Shaping a Minibinder Against Ribosomal Silencing Factor RsfS

A surface that mixes oily and aromatic side chains with charged ones poses a double problem: a binder must cover the nonpolar groups while compensating any polar group it cuts off from water. This site on the ribosomal silencing factor RsfS from Eubacteriales is such a surface.

The target sequence is: MKKDLLRIVQKVVHCIDDKSGTNIVALDLGGVTSICDYFVIASASSSRQVKAIVDELEDRLLLEDIKLIHKEGYDSARWVLLDYGDIIIHIFHNEDRMFYNLEGIWKDANKVSIDINNQLE

The starting binder, a helical protein of 93 residues, is: PFERLREFLRRFFPNPAEPRFLIKLLRVLLEEEDEERFNRIVDAVVELVKDKSEEEVEEIVREAAEDLGGDVSEEIVEEVVERILERLRERRQ

Here is the predicted structure of the unmutated complex.
């Protein structure tokens, strides 16, 4: 788990999907920017669902011994940023997803192939 | 780190994810030498500040440069401010 960031990204995507997150995108930012290696961006239909996704992500990544550096925006649950250093996870309420065009800014980045039904089981 | 800058930025951004992400962007932008990568970070910064006045944007960038260290030259800060403002003006047309 510690040697393979891509495997961790796939687990993050699976976790979000298990909690019914939508519009899940993972971007490989290697060679594009030095901010991090991967973005994961997803949407949820309510603040309660945003919090549920975030809580589950934290629980599962802690089990992988992956330490959270910063969590921001949790109380309002409109845009929650989970900073894991090499991976930054953005969980948006649907309305905020449309306002902040993060995926569009990085549209030239390689999208990570997502195969939810096969990879994490 | 950068808790004072984060608190300063909260004046402009009600959601704390915005200042956190902006700090990461500006740290990279002030040191980025590759033009294509620089422009992508400028675009990200502009997305976060698109509803701010030019005066607010300049204040934000200059305050960030102070907190990120004194090694960044005024010439670099001026270039970053100008590039962000130029892109912001382009979006507003």
């Amino acid at each position: 788990m510690k040697k393979d960031l891509l495997r961790i990204v796939q687990k993050v995507v699976h976790c979000i999907d298990d909690k019914s997150g939508t519009n899940i995108v993972a971007l490989d930012l290697g060679g594009v920017t030095s901010i991090c290696d991967y973005f994961v961006i997803a949407s949820a239909s309510s603040s309660r669902q945003v919090k549920a996704i975030v809580d589950e992500l934290e629980d599962r990544l802690l089990l992988e011994d992956i330490k959270l550096i910063h969590k921001e925006g949790y109380d309002s649950a409109r845009w929650v940023l989970l900073d894991y250093g090499d991976i930054i996870i953005h969980i948006f309420h649907n309305e905020d997803r449309m306002f902040y065009n993060l995926e569009g800014i990085w549209k030239d980045a390689n999208k990570v192939s997502i195969d939810i039904n096969n990879q994490l089981e | 780190p950068f808790e004072r800058l984060r608190e300063f930025l909260r004046r402009f951004f009600p959601n704390p994810a915005e200042p956190r992400f902006l700090i990461k962007l500006l740290r990279v932008l002030l040191e980025e030498e590759d033009e294509e990568r620089f422009n992508r970070i400028v675009d990200a910064v502009v997305e976060l500040v698109k509803d701010k006045s030019e005066e607010e944007v300049e204040e934000i960038v200059r305050e960030a440069a102070e907190d990120l260290g004194g090694d960044v030259s005024e010439e670099i800060v001026e270039e970053v401010v100008e590039r962000i403002l130029e892109r912001l003006r382009e979006r507003r047309q």

All structures and outcomes here are computed rather than measured, with each effect judged by comparing predicted interfaces. Each step makes one replacement in the parent, the best binder so far, and only an improvement is carried forward.

The first step puts tryptophan in place of Arg40, in binder helix 3. Given this replacement, the model expects greatly diminished binding. The arginine lies against target Val32 and Trp106 and forms a salt bridge with Asp108, whereas the variant cannot be placed reliably on the target. Losing the charge pair and adding a rigid ring may both contribute.

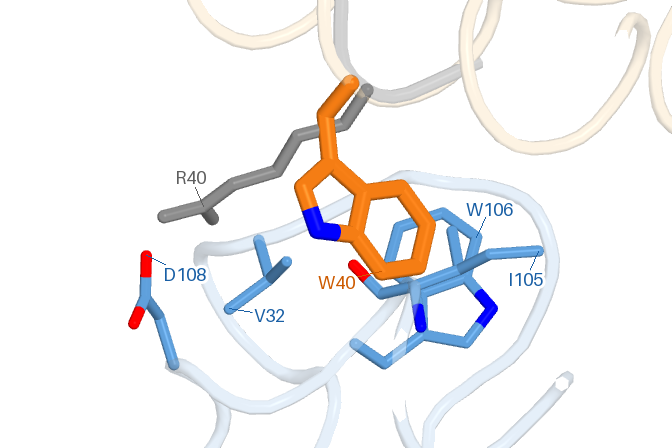
Tryptophan (orange) in place of Arg40 (gray), overlaid on the parent's pose, with target Val32, Ile105, Trp106 and Asp108 (blue). The close-ups each come from a single predicted structure, whose polar contacts are dashed; a bond that most other predictions lack is treated as absent in the text.

With isoleucine in place of Phe21, in helix 2, predicted affinity is similar to the parent's. The ring touches target Phe39, Trp79, Leu81, His90 and Leu102, while isoleucine meets Leu81, Ile88 and His90. A smaller hydrophobic group apparently serves, but Phe21 stays.

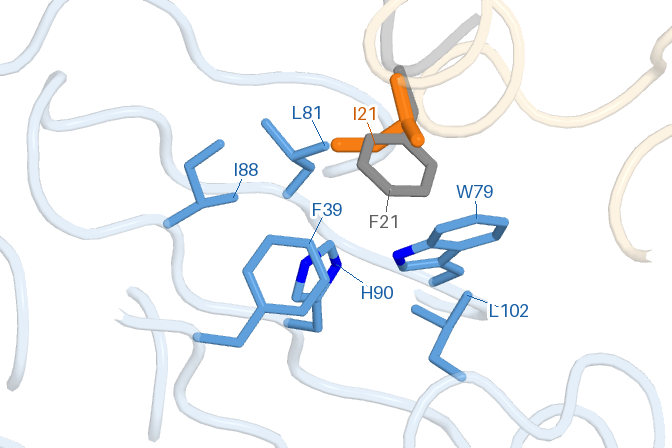
Isoleucine in place of Phe21, with target Phe39, Trp79, Leu81, Ile88, His90 and Leu102.

The variant with phenylalanine in place of Ile41, in helix 3, is predicted to bind worse. Isoleucine nestles against target Ile35 and Trp106, and with phenylalanine the model finds no convincing arrangement of the complex. The ring is probably the wrong size or shape for this space.

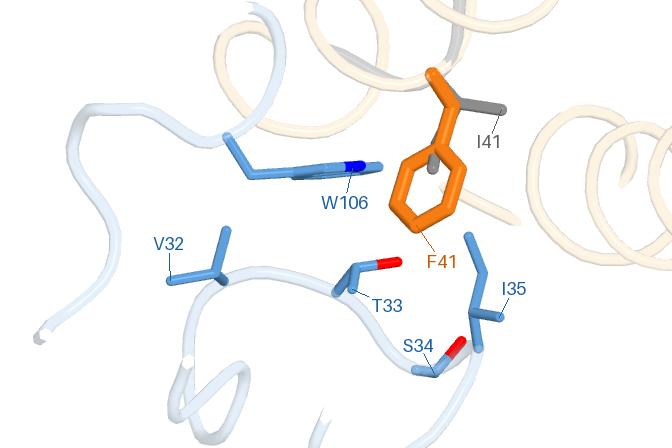
Phenylalanine in place of Ile41, overlaid on the parent's pose, with target Val32, Ile35 and Trp106.

When it comes to lysine in place of the binder's Glu79, predicted binding stays about where it was. Neither side chain makes lasting contact with the target from this position in helix 5, which likely explains why reversing the charge matters so little.

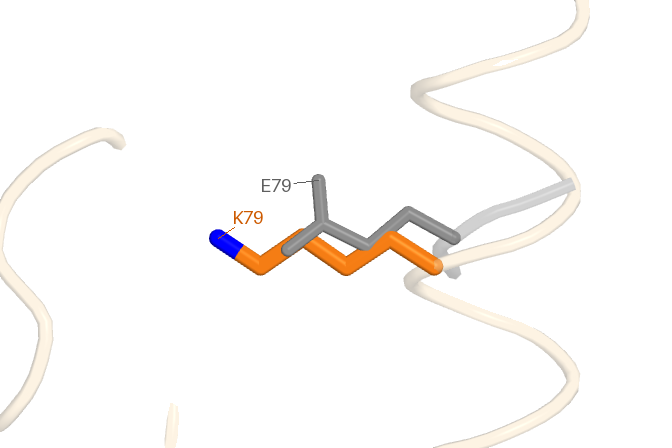
Lysine in place of Glu79, with no target residue near enough to draw.

Given asparagine in place of Glu47, in helix 3, the model expects improved binding. Both residues rest against target Ile105, but asparagine adds a hydrogen bond to the backbone of Tyr100. Its amide can donate such a bond, as a carboxylate cannot, which may explain the gain. Binder Asn15 also acquires a hydrogen bond to the backbone of target Trp79. This variant becomes the parent.

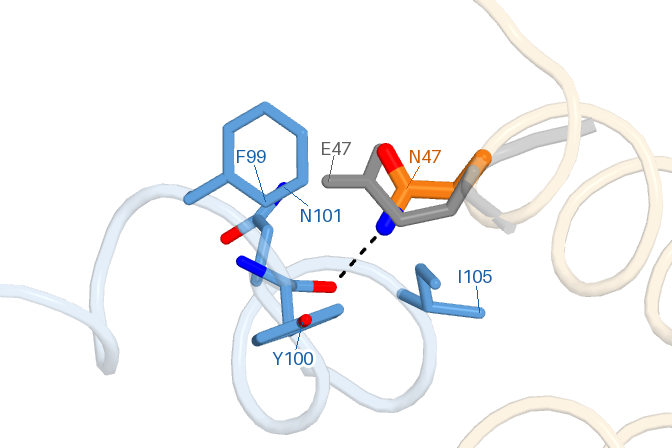
Asparagine in place of Glu47, with target Phe99, Tyr100, Asn101 and Ile105.

With glutamine in place of Glu18, in helix 2, predicted affinity is lower than the parent's. Both side chains lie against target Trp79 and Tyr100 and hydrogen-bond to Tyr100, so the contacts do not explain the loss. The charged carboxylate may simply be the stronger acceptor.

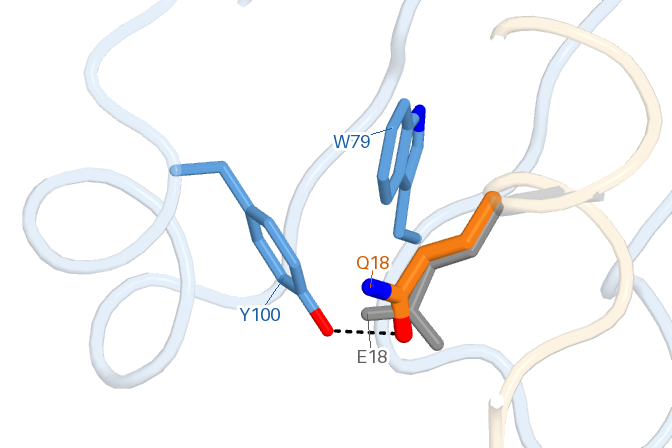
Glutamine in place of Glu18, with target Trp79 and Tyr100.

The variant with tryptophan in place of Arg37, in helix 3, is expected to bind far worse. Arginine reaches a target loop, hydrogen-bonding to the backbone of Gly31 and leaning on Val32. The variant has no dependable binding geometry, perhaps because a broad indole cannot mimic that slender, polar reach.

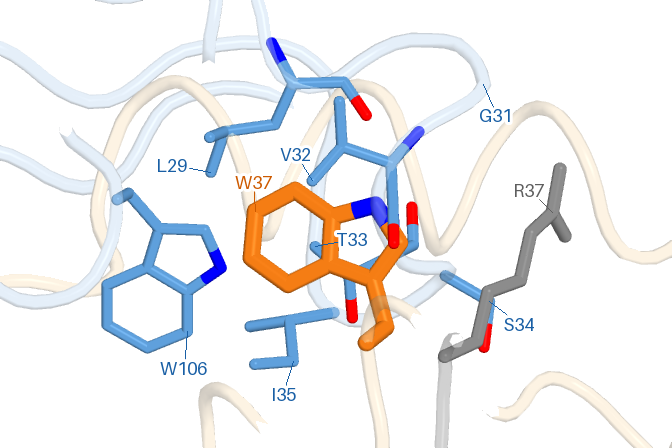
Tryptophan in place of Arg37, overlaid on the parent's pose, with target Gly31, Val32 and Thr33.

As for lysine in place of Glu18, modelled binding gets much worse. Lysine still touches target Trp79 but gives up both the packing and the hydrogen bond with Tyr100, and binder Asn47 leaves target Ile105. The penalty exceeds that of neutral glutamine, suggesting that this position prefers a negatively charged acceptor.

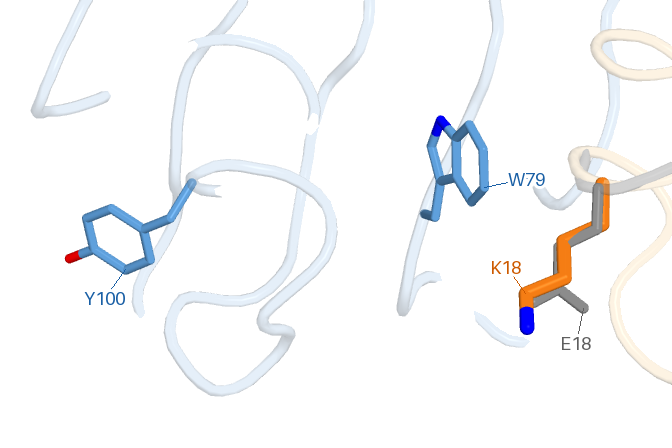
Lysine in place of Glu18, with target Trp79 and Tyr100.

Given tyrosine in place of Ala44, in helix 3, the model expects sharply diminished binding. Alanine touches target Ile105, and tyrosine reaches Leu102 as well, but binder Asn15 loses its bond to target Trp79. The ring may crowd a closely fitting spot, so added contact need not mean a better fit.

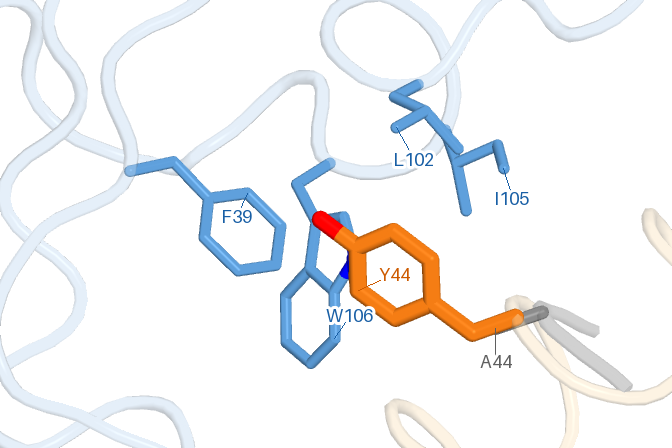
Tyrosine in place of Ala44, with target Phe39, Leu102, Ile105 and Trp106.

With glutamate in place of Lys24, in helix 2, computed affinity is far lower. Lysine forms a salt bridge with target Asp83 and lies along Ile88. Glutamate instead meets target Ile35 and Phe39, and the binder shifts, its Arg20 switching partners from target Glu72 to Asp83. Turning an attraction to Asp83 into a repulsion plausibly drives the rearrangement.

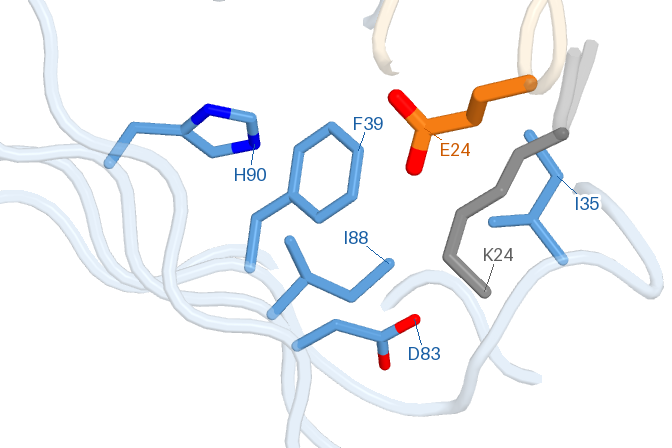
Glutamate in place of Lys24, with target Ile35, Phe39, Asp83 and Ile88.

The variant with proline in place of Ala17, early in helix 2, is predicted to bind far worse. Alanine touches target Trp79, while proline meets Glu72, Gly73 and Leu81 too. However, binder Asn15 and Arg37 lose their hydrogen bonds to the target backbone. A rigid proline directly after the binder's Pro16 may distort how the helix sits.

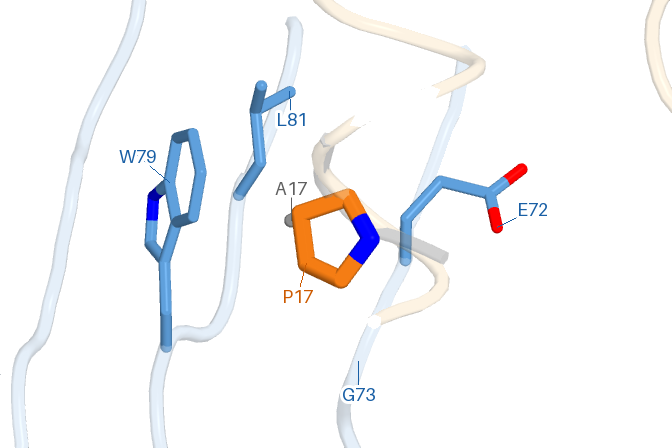
Proline in place of Ala17, with target Glu72, Gly73, Trp79 and Leu81.

When it comes to tryptophan in place of Leu48, in helix 3, predicted binding gets much worse. Either residue contacts target Trp79 and Tyr100, but polar contacts elsewhere are reshuffled: binder Arg37 trades target Gly31 for Asp108, and binder Asn15 loses its bond. The extra bulk probably strains the surrounding fit.

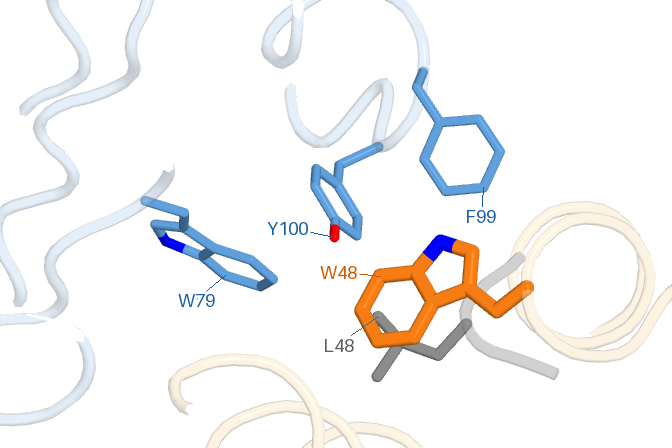
Tryptophan in place of Leu48, with target Trp79, Phe99 and Tyr100.

Given glutamate in place of Asp43, in helix 3, the model expects essentially unaltered binding. Aspartate only grazes target Ile105, and glutamate finds no steady partner. The bond from binder Asn15 disappears here too, so its loss alone is unlikely to explain the earlier penalties. The parent still carries only the Asn47 replacement.

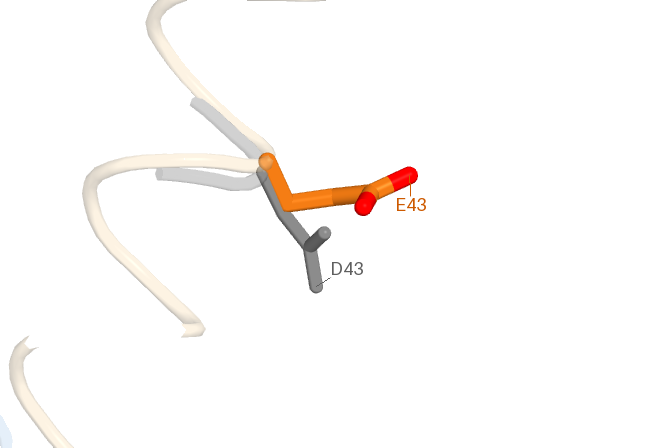
Glutamate in place of Asp43, with no target residue near enough to draw.

With methionine in place of Glu18, predicted affinity is lower. Methionine settles against target Glu72, Trp79 and Leu81, abandoning Tyr100 and its hydrogen bond. Nonpolar contact seems not to make up for the carboxylate, which all three replacements at this position remove.

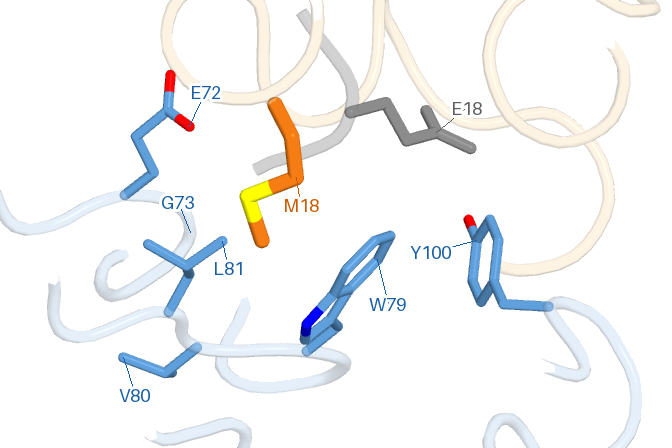
Methionine in place of Glu18, with target Glu72, Trp79, Leu81 and Tyr100.

The variant with tyrosine in place of Arg20, in helix 2, is expected to bind better. Arginine lies across target His70, Glu72 and Leu81, making a salt bridge with Glu72. Tyrosine keeps that packing and extends to target Asp83, to which it hydrogen-bonds. Meanwhile binder Arg6 takes over the salt bridge, and both it and binder Pro1 engage target His70. The gain may come from adding a ring and hydroxyl while leaving the target's charge paired. This variant becomes the parent.

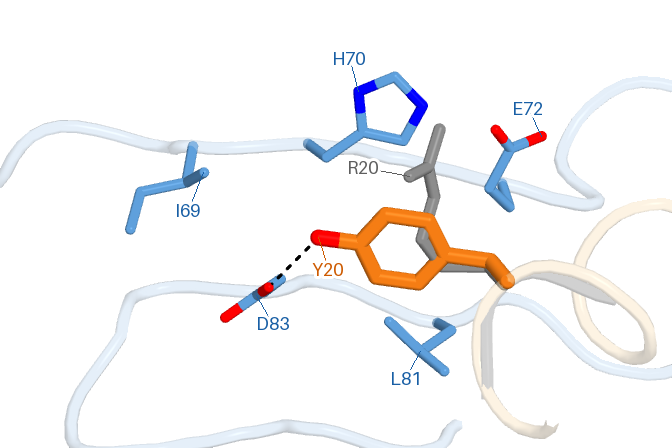
Tyrosine in place of Arg20, with target His70, Glu72, Leu81 and Asp83.

As for tyrosine in place of Phe21, modelled binding gets better. The ring stays against target Phe39, Trp79 and Leu102, leaves Leu81 and His90, and gains a hydrogen bond to Trp106. Since isoleucine merely matched phenylalanine, the advantage probably lies in the hydroxyl finding a partner within a hydrophobic patch. Tyr21 joins Tyr20 and Asn47 in the parent.

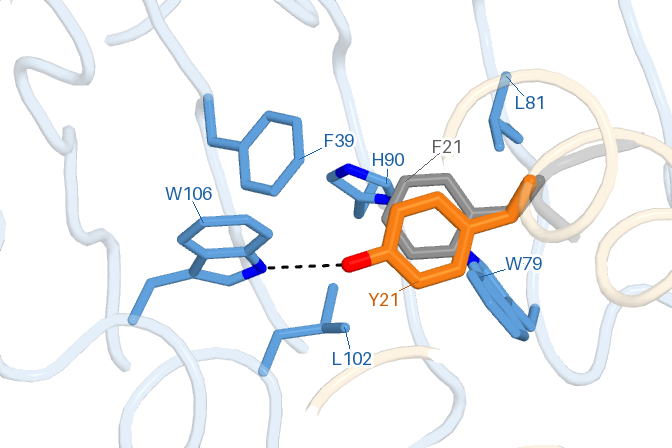
Tyrosine in place of Phe21, with target Phe39, Trp79, Leu102 and Trp106.

Given serine in place of Pro16, at the start of helix 2, the model expects little change in binding. Both residues just brush target Glu72 and Gly73, so the proline ring appears dispensable here. The parent keeps Pro16.

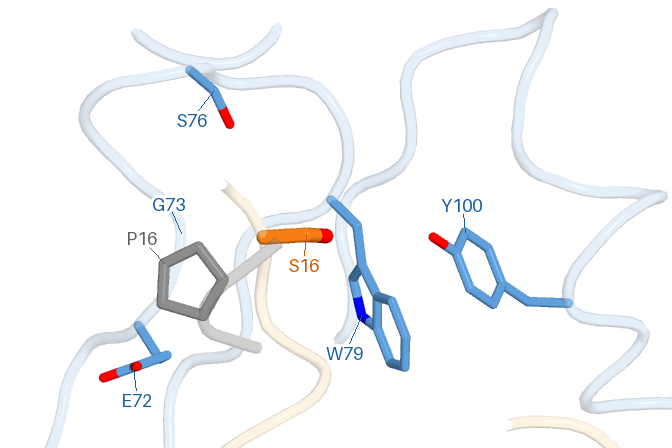
Serine in place of Pro16, with target Glu72, Gly73 and Ser76.

With isoleucine in place of Arg37, computed affinity is lower than the parent's. Isoleucine preserves contact with target Val32 but loses Thr33 and the hydrogen bond to the Gly31 backbone. Together with the tryptophan result, this suggests that the loop favors a long, flexible donor over hydrophobic surface.

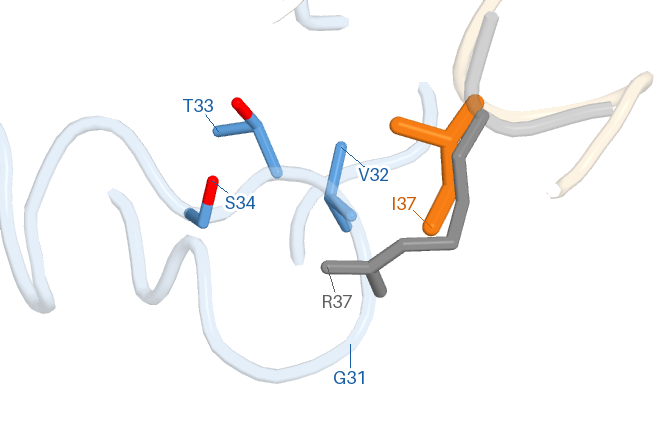
Isoleucine in place of Arg37, with target Gly31, Val32, Thr33 and Ser34.

The variant with glycine in place of Pro1, at the binder's amino terminus, is predicted to bind worse. Proline rests against target His70, whereas glycine, lacking a side chain, makes no persistent contact. Even this peripheral packing seems to count, and Pro1 is retained.

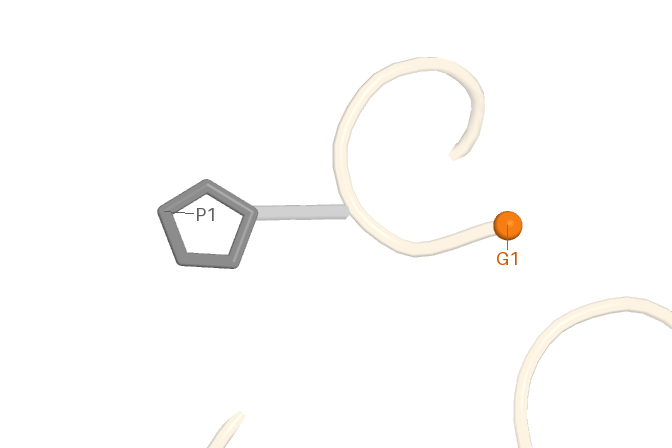
Glycine in place of Pro1, with the parent overlaid on the variant's pose and no target residue near enough to draw.

The best design combines tyrosine in place of Arg20, tyrosine in place of Phe21 and asparagine in place of Glu47. It is predicted to bind far better than the starting design, and its interface is modelled with confidence.

Its sequence is: PFERLREFLRRFFPNPAEPYYLIKLLRVLLEEEDEERFNRIVDAVVNLVKDKSEEEVEEIVREAAEDLGGDVSEEIVEEVVERILERLRERRQ

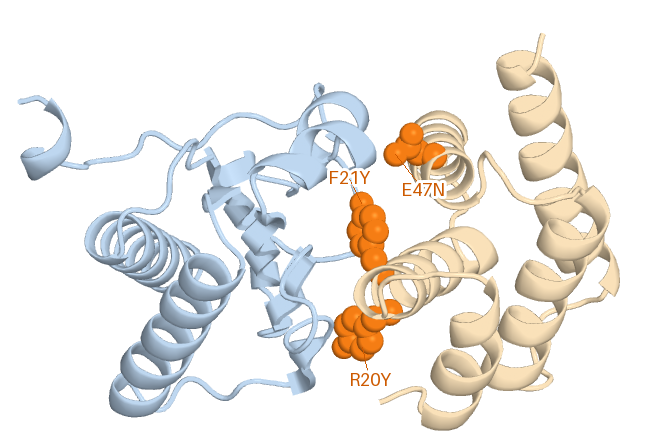
The whole final complex, with the target pale blue, the binder pale orange and binder Tyr20, Tyr21 and Asn47 as orange spheres.

The predictions favor an interface carried by binder helices 2 and 3, with side chains that combine packing and a specific polar bond. On helix 2, that means tyrosine at 20 for target Asp83, tyrosine at 21 for the hydrophobic patch and target Trp106, glutamate at 18 for target Tyr100, and lysine at 24 to pair with Asp83. On helix 3, it means arginine at 37 for the target's Gly31 backbone, arginine at 40 for its Asp108, and asparagine at 47 for its Tyr100 backbone. Modest aliphatic residues suit binder positions 41, 44 and 48, while binder Pro1 and Arg6 meet target His70 and Glu72 at the edge.

The predictions disfavor large aromatic replacements at binder positions 37, 40, 41, 44 and 48, loss or reversal of the charge at 18, an acid at 24, isoleucine at 37, proline at 17 and glycine at 1. The replacements tried at 16, 43 and 79, which have little or no target contact, make little difference. Each predicted gain keeps much of the existing packing and adds a hydrogen bond to the target.